# Mutating a nanobody against SdhE

The target is FAD assembly factor SdhE from Hyphomicrobiales.

Target sequence: MNSQDVRLKRAYYRACHRGTKEMDWMLGRFAGAALETMNHDDLTTFEELIALPEPLIDAMLKGAAHADGSMADMIARIRRHHGMDTPTA

Starting nanobody, numbered sequentially: QVQLVESGGGLVQAGGTLKLSCAASGSSFEIYYTAWYRQAPGKQRELVASITEDYNTRYADSVKGRFTISKDNAENTLYLRMNSLKPEDTAVYYCKAYLLSGNTFRTYWGQGTQVTVSS

Modelled complex:
Amino acid sequence: MNSQDVRLKRAYYRACHRGTKEMDWMLGRFAGAALETMNHDDLTTFEELIALPEPLIDAMLKGAAHADGSMADMIARIRRHHGMDTPTA
Amino acid sequence: QVQLVESGGGLVQAGGTLKLSCAASGSSFEIYYTAWYRQAPGKQRELVASITEDYNTRYADSVKGRFTISKDNAENTLYLRMNSLKPEDTAVYYCKAYLLSGNTFRTYWGQGTQVTVSS
């Protein structure tokens, strides 16, 4: 298995093992659908997102905290995947 | 306004050591994630090492065991200690931070510091 496959499997595993059913579903289901199509920059951004503290990830997904740049784009992609297309303030 | 300023780059022989610093200055922010990236000529910028607010670290496979990321929260300064340097480590090294100010989570980049490793 090549190094890209290992990187993707590791990211998928981390996305699925967040410690709550809600976060497992939010990140894990998105990762299952999207990881294999991410380019290098998107995958890096996703890896950075899943390294953040759970309360901050949750706040960004719910619109209580607002990201910029590629992190904002990633949050928007996850929200769209789950039908949460309400604009953040 | 937040600024990130890298320092500590330079020319070093293979096998040598350098310590990079990245000082964050500005008003009223909380740092959640900081990282070192590097970009060699003609290559994409790549993540080298990162450290979270709670000191969780990650490293690129190419630098594991040779590089150490650390931070000083009192001084808002990020460090990268680079041991056993190789010519392929030659790059511009950039500091990146995700900072929370109020409810706004923003990305900041430094301007970079050159590291050159000669054989």

All structures and outcomes here are computed rather than measured, so every statement about binding is a prediction.

## Tyrosine in place of Lys96

Problem. Lys96, in the binder's CDR3 loop, forms a salt bridge with target Glu48. Can tyrosine stand in?

Solution. The calculation strongly disfavors it, and the starting design remains the running best. The variant cannot be placed reliably on the target, which suggests that the charge pair anchors the binder.

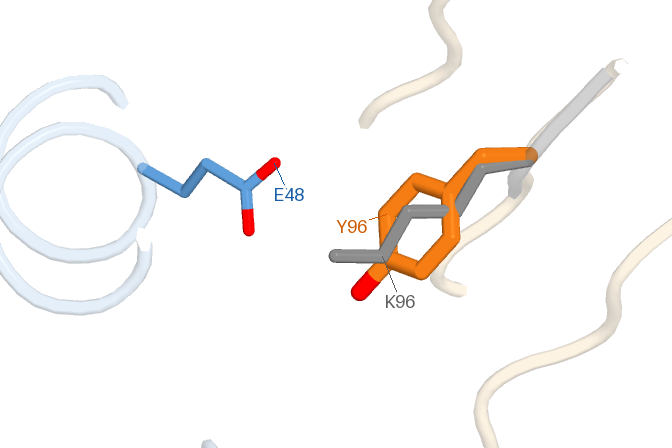
Tyrosine (orange) in place of Lys96 (gray), overlaid on the earlier pose, with target Glu48 (blue). Here and below, any dashes link polar atoms that lie close in one sampled model; only those that persist from model to model count as bonds in the text.

## Isoleucine in place of Thr104

Problem. Thr104 in CDR3 only grazes target His66. What does isoleucine do here?

Solution. The modelled interface improves, and the mutation is carried forward. Ile104 rests against His66, probably because its larger, nonpolar side chain covers more of the ring.

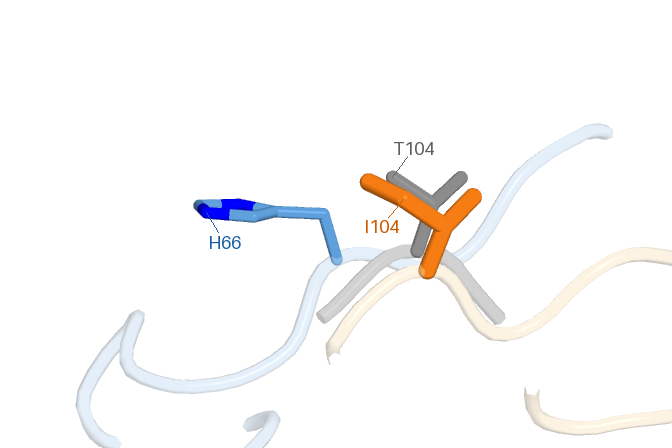
Isoleucine in place of Thr104, with target His66.

## Isoleucine in place of Thr107

Problem. Thr107 in CDR3 makes side-chain and backbone hydrogen bonds to target Asp68. How does isoleucine fare?

Solution. It is heavily disfavored and is dropped. No dependable pose emerges, so contacts cannot show why. Isoleucine lacks the hydroxyl, but the trouble may instead be its extra branched bulk near the backbone.

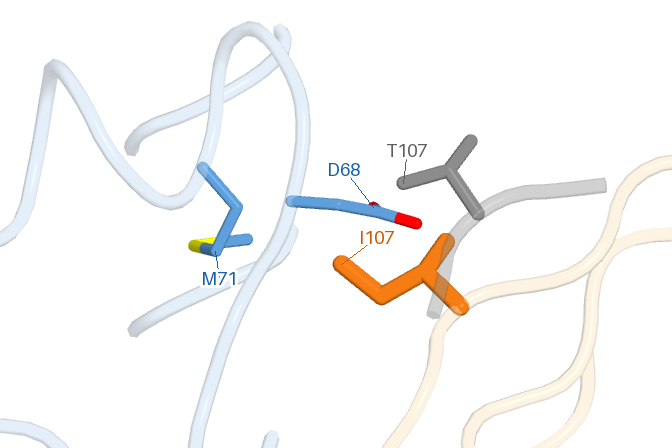
Isoleucine in place of Thr107, with target Asp68 and Met71.

## Isoleucine in place of Phe105

Problem. Phe105 in CDR3 sits among target Leu52, Leu56, Met60, Ala67 and Met71, while its backbone pairs with those of His66 and Asp68. Will another hydrophobic residue serve?

Solution. The modelled interface deteriorates sharply, so phenylalanine stays. Ile105 keeps the backbone bonds but lies against only Leu56, Met60 and Ala65. Binder Tyr33 also loses its hydrogen bond to target Glu48, and binder Ile104 its packing. A side chain branching at its first carbon may fit this hydrophobic patch poorly.

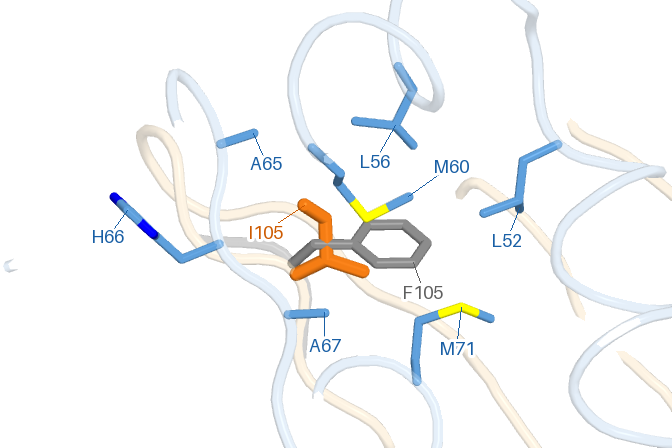
Isoleucine in place of Phe105, with target residues including Leu52, Leu56, Met60 and Met71.

## Asparagine in place of Tyr98

Problem. Tyr98 in CDR3 hydrogen-bonds to target Glu48 and lies against both Glu48 and Met71. Is a smaller hydrogen-bond donor enough?

Solution. The variant is strongly disfavored and set aside. Asn98 still bonds to Glu48, but the packing disappears, and binder Tyr37 loses hold of target Thr44 and Glu48. The ring's bulk therefore seems to matter.

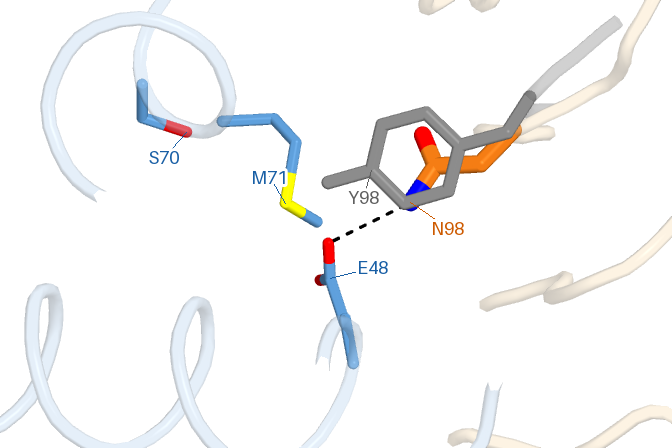
Asparagine in place of Tyr98, with target Glu48, Ser70 and Met71.

## Glycine in place of Asn103

Problem. Asn103 in CDR3 bonds to target His66, backbone to backbone. Does its side chain matter?

Solution. With glycine the modelled interface deteriorates greatly, so asparagine is kept. Gly103 has no lasting target contact, and neighboring Ile104 no longer packs against His66. Glycine's flexibility probably loosens the stretch that pairs with the target loop.

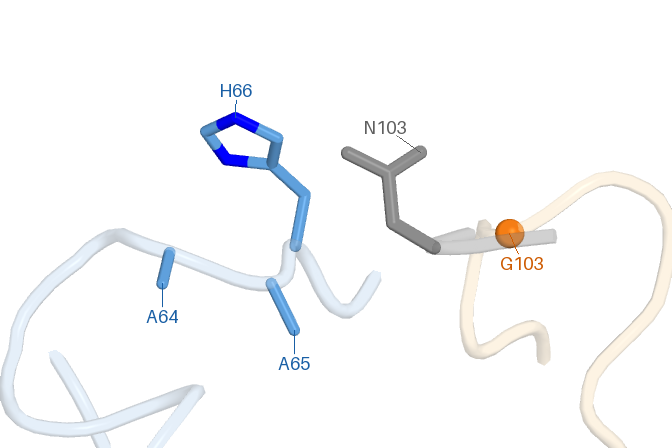
Glycine in place of Asn103, with target Ala64, Ala65 and His66.

## Tyrosine in place of Arg58

Problem. In the running best, Arg58 of CDR2 forms a salt bridge with target Glu47 but lies near the like charges of target Arg10 and Arg14. What follows from neutral tyrosine?

Solution. The prediction is about the same, and the running best stands. Tyr58 makes no stable contact, so relief from repulsion may offset the lost bridge.

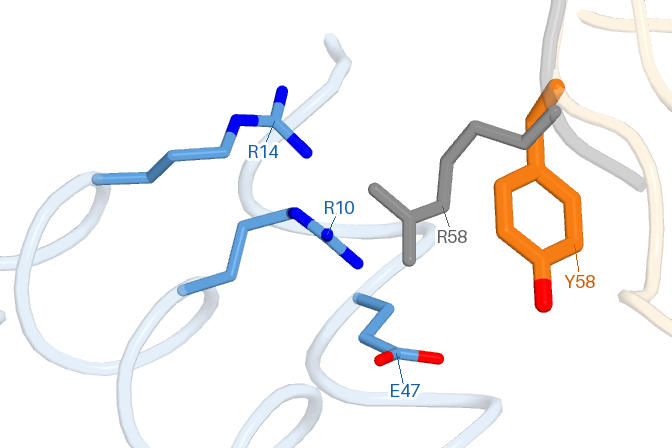
Tyrosine in place of Arg58, with target Arg10, Arg14 and Glu47.

## Valine in place of Ile104, serine in place of Thr107

Problem. Binder Ile104 leans on target His66, and binder Thr107 bonds to target Asp68. What if both shrink?

Solution. The calculation is roughly indifferent, and neither mutation is kept. Both residues now merely brush their partners. Among other shifts, binder Arg45 gains a hydrogen bond to target His40 and binder Asp61 a salt bridge to target Arg10, perhaps compensating.

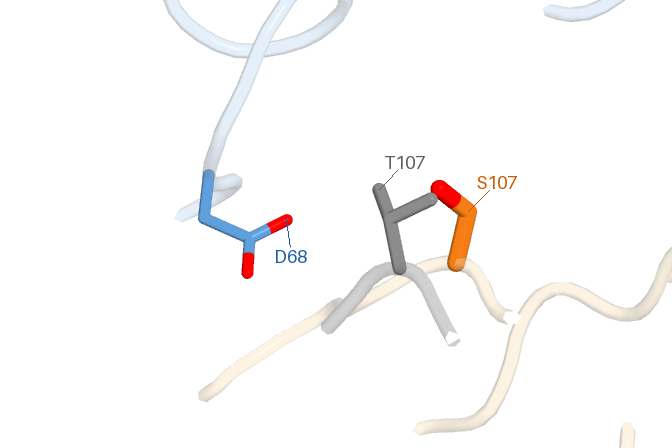
Serine in place of Thr107, with target Asp68.

## Tryptophan in place of Tyr32

Problem. Tyr32 in CDR1 rests on target Pro53 and Leu56. How does a larger ring do?

Solution. It is strongly disfavored, and tyrosine stays. Trp32 touches the same residues, so the contacts leave this result unexplained.

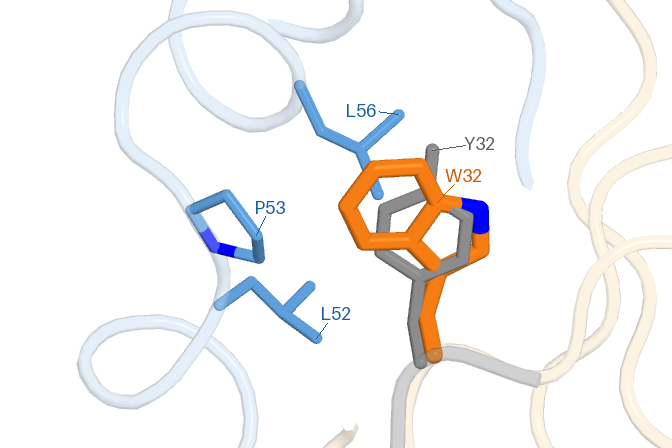
Tryptophan in place of Tyr32, with target Leu52, Pro53 and Leu56.

## Glutamate in place of Arg58, leucine in place of Phe105

Problem. Binder Arg58 faces target Arg10, Arg14 and Glu47, while binder Phe105 covers the hydrophobic patch. What comes of reversing the charge and removing the ring?

Solution. The calculation favors the pair, and both enter the running best. Glu58 forms a salt bridge with Arg14. Leu105 retains the backbone bonds and packing against target Leu56 and Met60. Binder Asn103 gains contact with target Ala65, while binder Ile104 eases off target His66. Turning repulsion into attraction plausibly helps, but neither mutation can be credited alone.

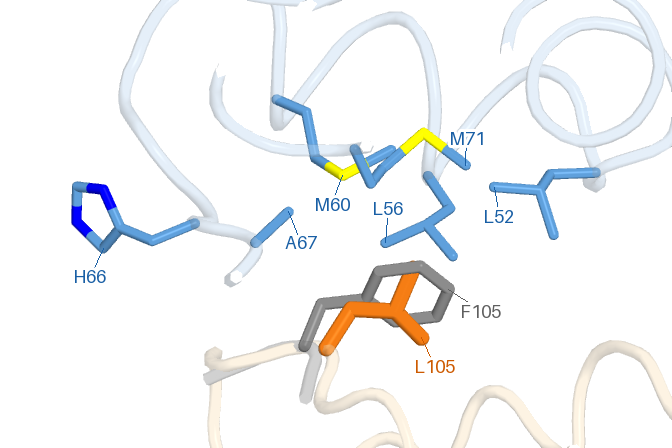
Leucine in place of Phe105, with target residues including Leu56, Met60 and His66.

## Arginine in place of Thr107

Problem. Binder Thr107 still hydrogen-bonds to target Asp68. What does a positive charge do beside this acid?

Solution. Little changes in the prediction, and arginine is not adopted. It only skims Asp68, forming no salt bridge. Threonine's hydrogen bonds appear to be dispensable.

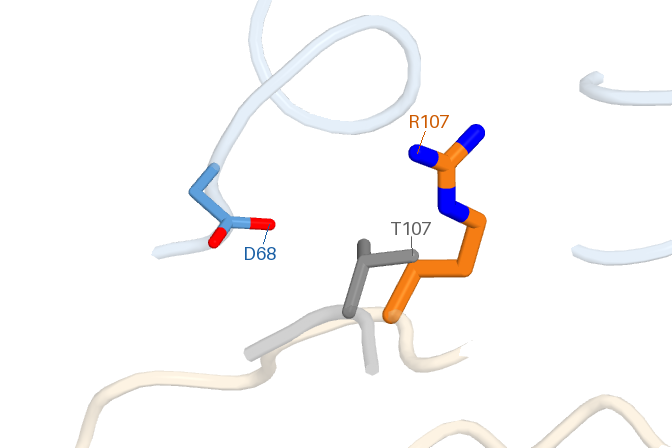
Arginine in place of Thr107, with target Asp68.

## Asparagine in place of Tyr98, alongside Glu58 and Leu105

Problem. Binder Tyr98 still engages target Glu48 and Met71. How does asparagine fare in the present running best?

Solution. Again the modelled interface deteriorates severely, and tyrosine is retained. Asn98 scarcely reaches target Glu48, Leu52 or Met71, and is probably too short to fill the space.

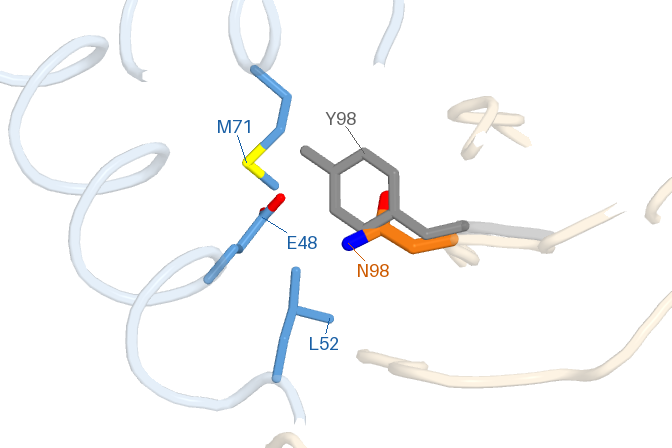
Asparagine in place of Tyr98, with target Glu48, Leu52 and Met71.

## Glutamine in place of Glu58, alanine in place of Ile104

Problem. Binder Glu58 pairs with target Arg14, and binder Ile104 now only grazes target His66. What happens without that charge and bulk?

Solution. The variant comes out about level, leaving the running best unchanged. Gln58 touches Arg14 lightly, as Ala104 does His66. Unless the mutations offset each other, neither the bridge nor the bulk seems essential here.

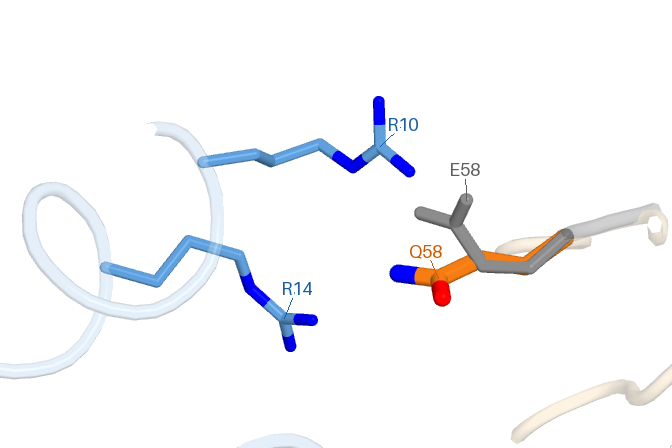
Glutamine in place of Glu58, with target Arg10 and Arg14.

## Alanine in place of Thr107

Problem. Binder Thr107 offers a hydroxyl to target Asp68. What if only a methyl side chain remains?

Solution. The modelled interface improves, and alanine joins the running best. Ala107 hardly contacts Asp68, but binder Arg106 gains a salt bridge to it. A small residue may let its neighbor approach the acid more closely, although serine, in an earlier background, produced no such bridge.

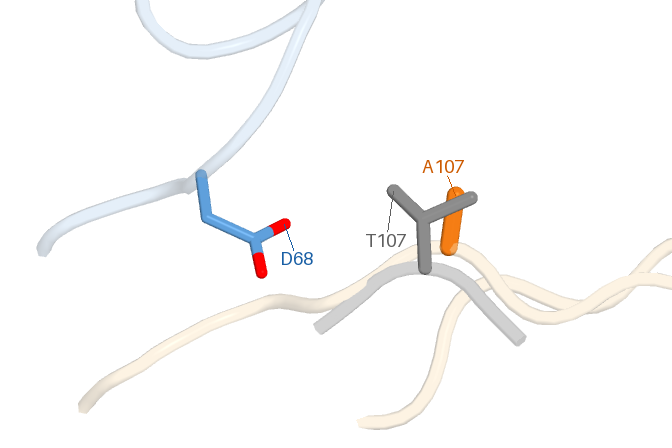
Alanine in place of Thr107, with target Asp68.

## Proline in place of Tyr98, tryptophan in place of Leu105

Problem. Binder Tyr98 meets target Glu48 and Met71, and binder Leu105 now meets target Leu56, Met60 and Ala67. How does this double mutation fare?

Solution. It is heavily disfavored and discarded. The model finds no trustworthy pose. Proline may distort the backbone and tryptophan may crowd the patch, but their effects cannot be separated.

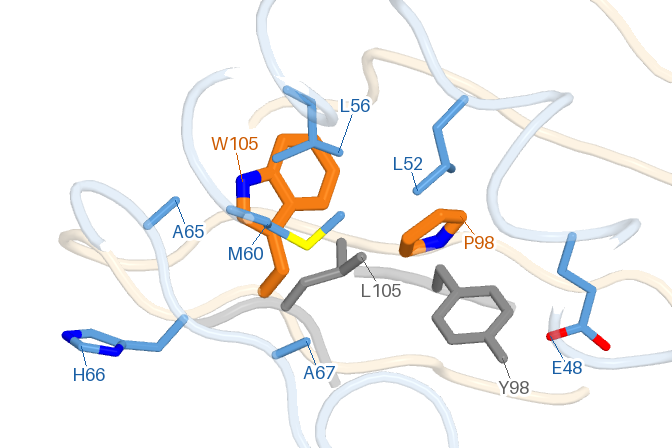
Proline in place of Tyr98 and tryptophan in place of Leu105, with target residues including Glu48, Leu56 and Met60.

## Histidine in place of Tyr98, tyrosine in place of Leu105

Problem. Binder Tyr98 bonds to target Glu48, and binder Leu105 occupies the hydrophobic patch. What about a smaller ring at 98 and a new ring at 105?

Solution. The modelled interface deteriorates markedly, so neither is kept. His98 holds Glu48 but loses target Met71, while Tyr105 adds contacts with target Leu52 and Met71. The contacts alone do not explain the decline, though burying a hydroxyl among nonpolar residues could be costly.

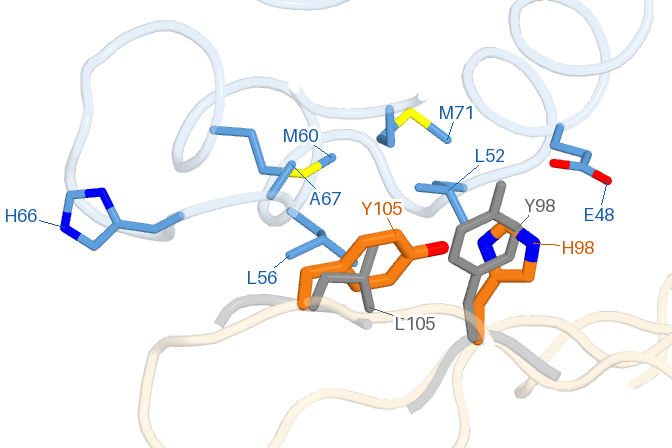
Histidine in place of Tyr98 and tyrosine in place of Leu105, with target residues including Glu48, Leu52 and Met71.

## Isoleucine in place of Leu105

Problem. Binder Leu105 nestles against target Leu56, Met60 and Ala67, with backbone bonds to His66 and Asp68. Is its isomer equivalent?

Solution. The calculation strongly disfavors isoleucine, so leucine stays. Ile105 loses Met60 and the bond to Asp68, and binder Thr52 parts from target Ala51. As before, branching next to the backbone is the likely problem.

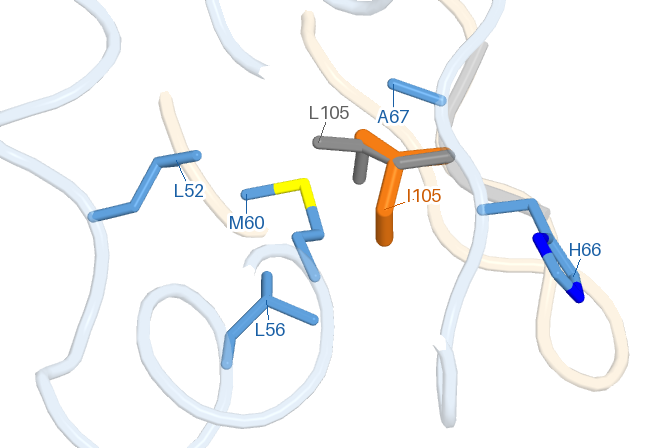
Isoleucine in place of Leu105, with target residues including Leu56, Met60 and Ala67.

## Isoleucine in place of Thr57

Problem. Thr57 in CDR2 has no persistent target contact. What does isoleucine bring?

Solution. The prediction is essentially unchanged, and the mutation is left out. Ile57 does not engage the target either, which probably explains the indifference.

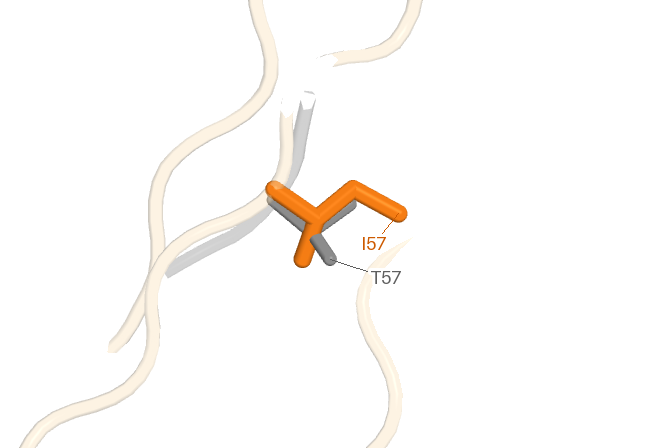
Isoleucine in place of Thr57, with no target residue near enough to draw.

## The final design and what the predictions favor

The overall best has glutamate in place of Arg58, isoleucine in place of Thr104, leucine in place of Phe105 and alanine in place of Thr107. It is strongly favored over the start, and its interface is modelled with confidence.

Final sequence: QVQLVESGGGLVQAGGTLKLSCAASGSSFEIYYTAWYRQAPGKQRELVASITEDYNTEYADSVKGRFTISKDNAENTLYLRMNSLKPEDTAVYYCKAYLLSGNILRAYWGQGTQVTVSS

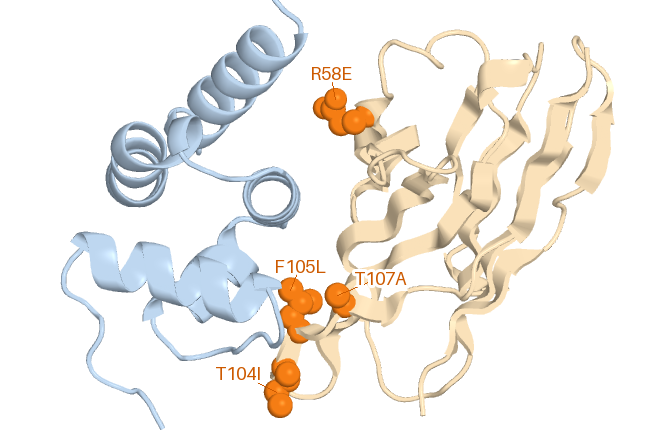
The final complex, with the target pale blue, the binder pale orange and the mutated side chains as orange spheres.

The predictions favor a binder that surrounds Glu48, on a target helix, with a positive charge from Lys96 and hydrogen bonds from Tyr37 and Tyr98. Binder Tyr33 packs there too, and binder Tyr32 covers target Pro53 and Leu56.

They also favor CDR3 backbone pairing with target His66 and Asp68, with asparagine at binder position 103 and leucine or phenylalanine at 105 reaching target Leu56 and Met60. Alanine is preferred at 107, where it accompanies a salt bridge from binder Arg106 to target Asp68. Binder Glu58 complements target Arg14, though it and Ile104 appear replaceable.

The mutations to avoid, by these predictions, are tyrosine at 96, loss of tyrosine at 98, glycine at 103, isoleucine at 105 or 107, and tryptophan at 32.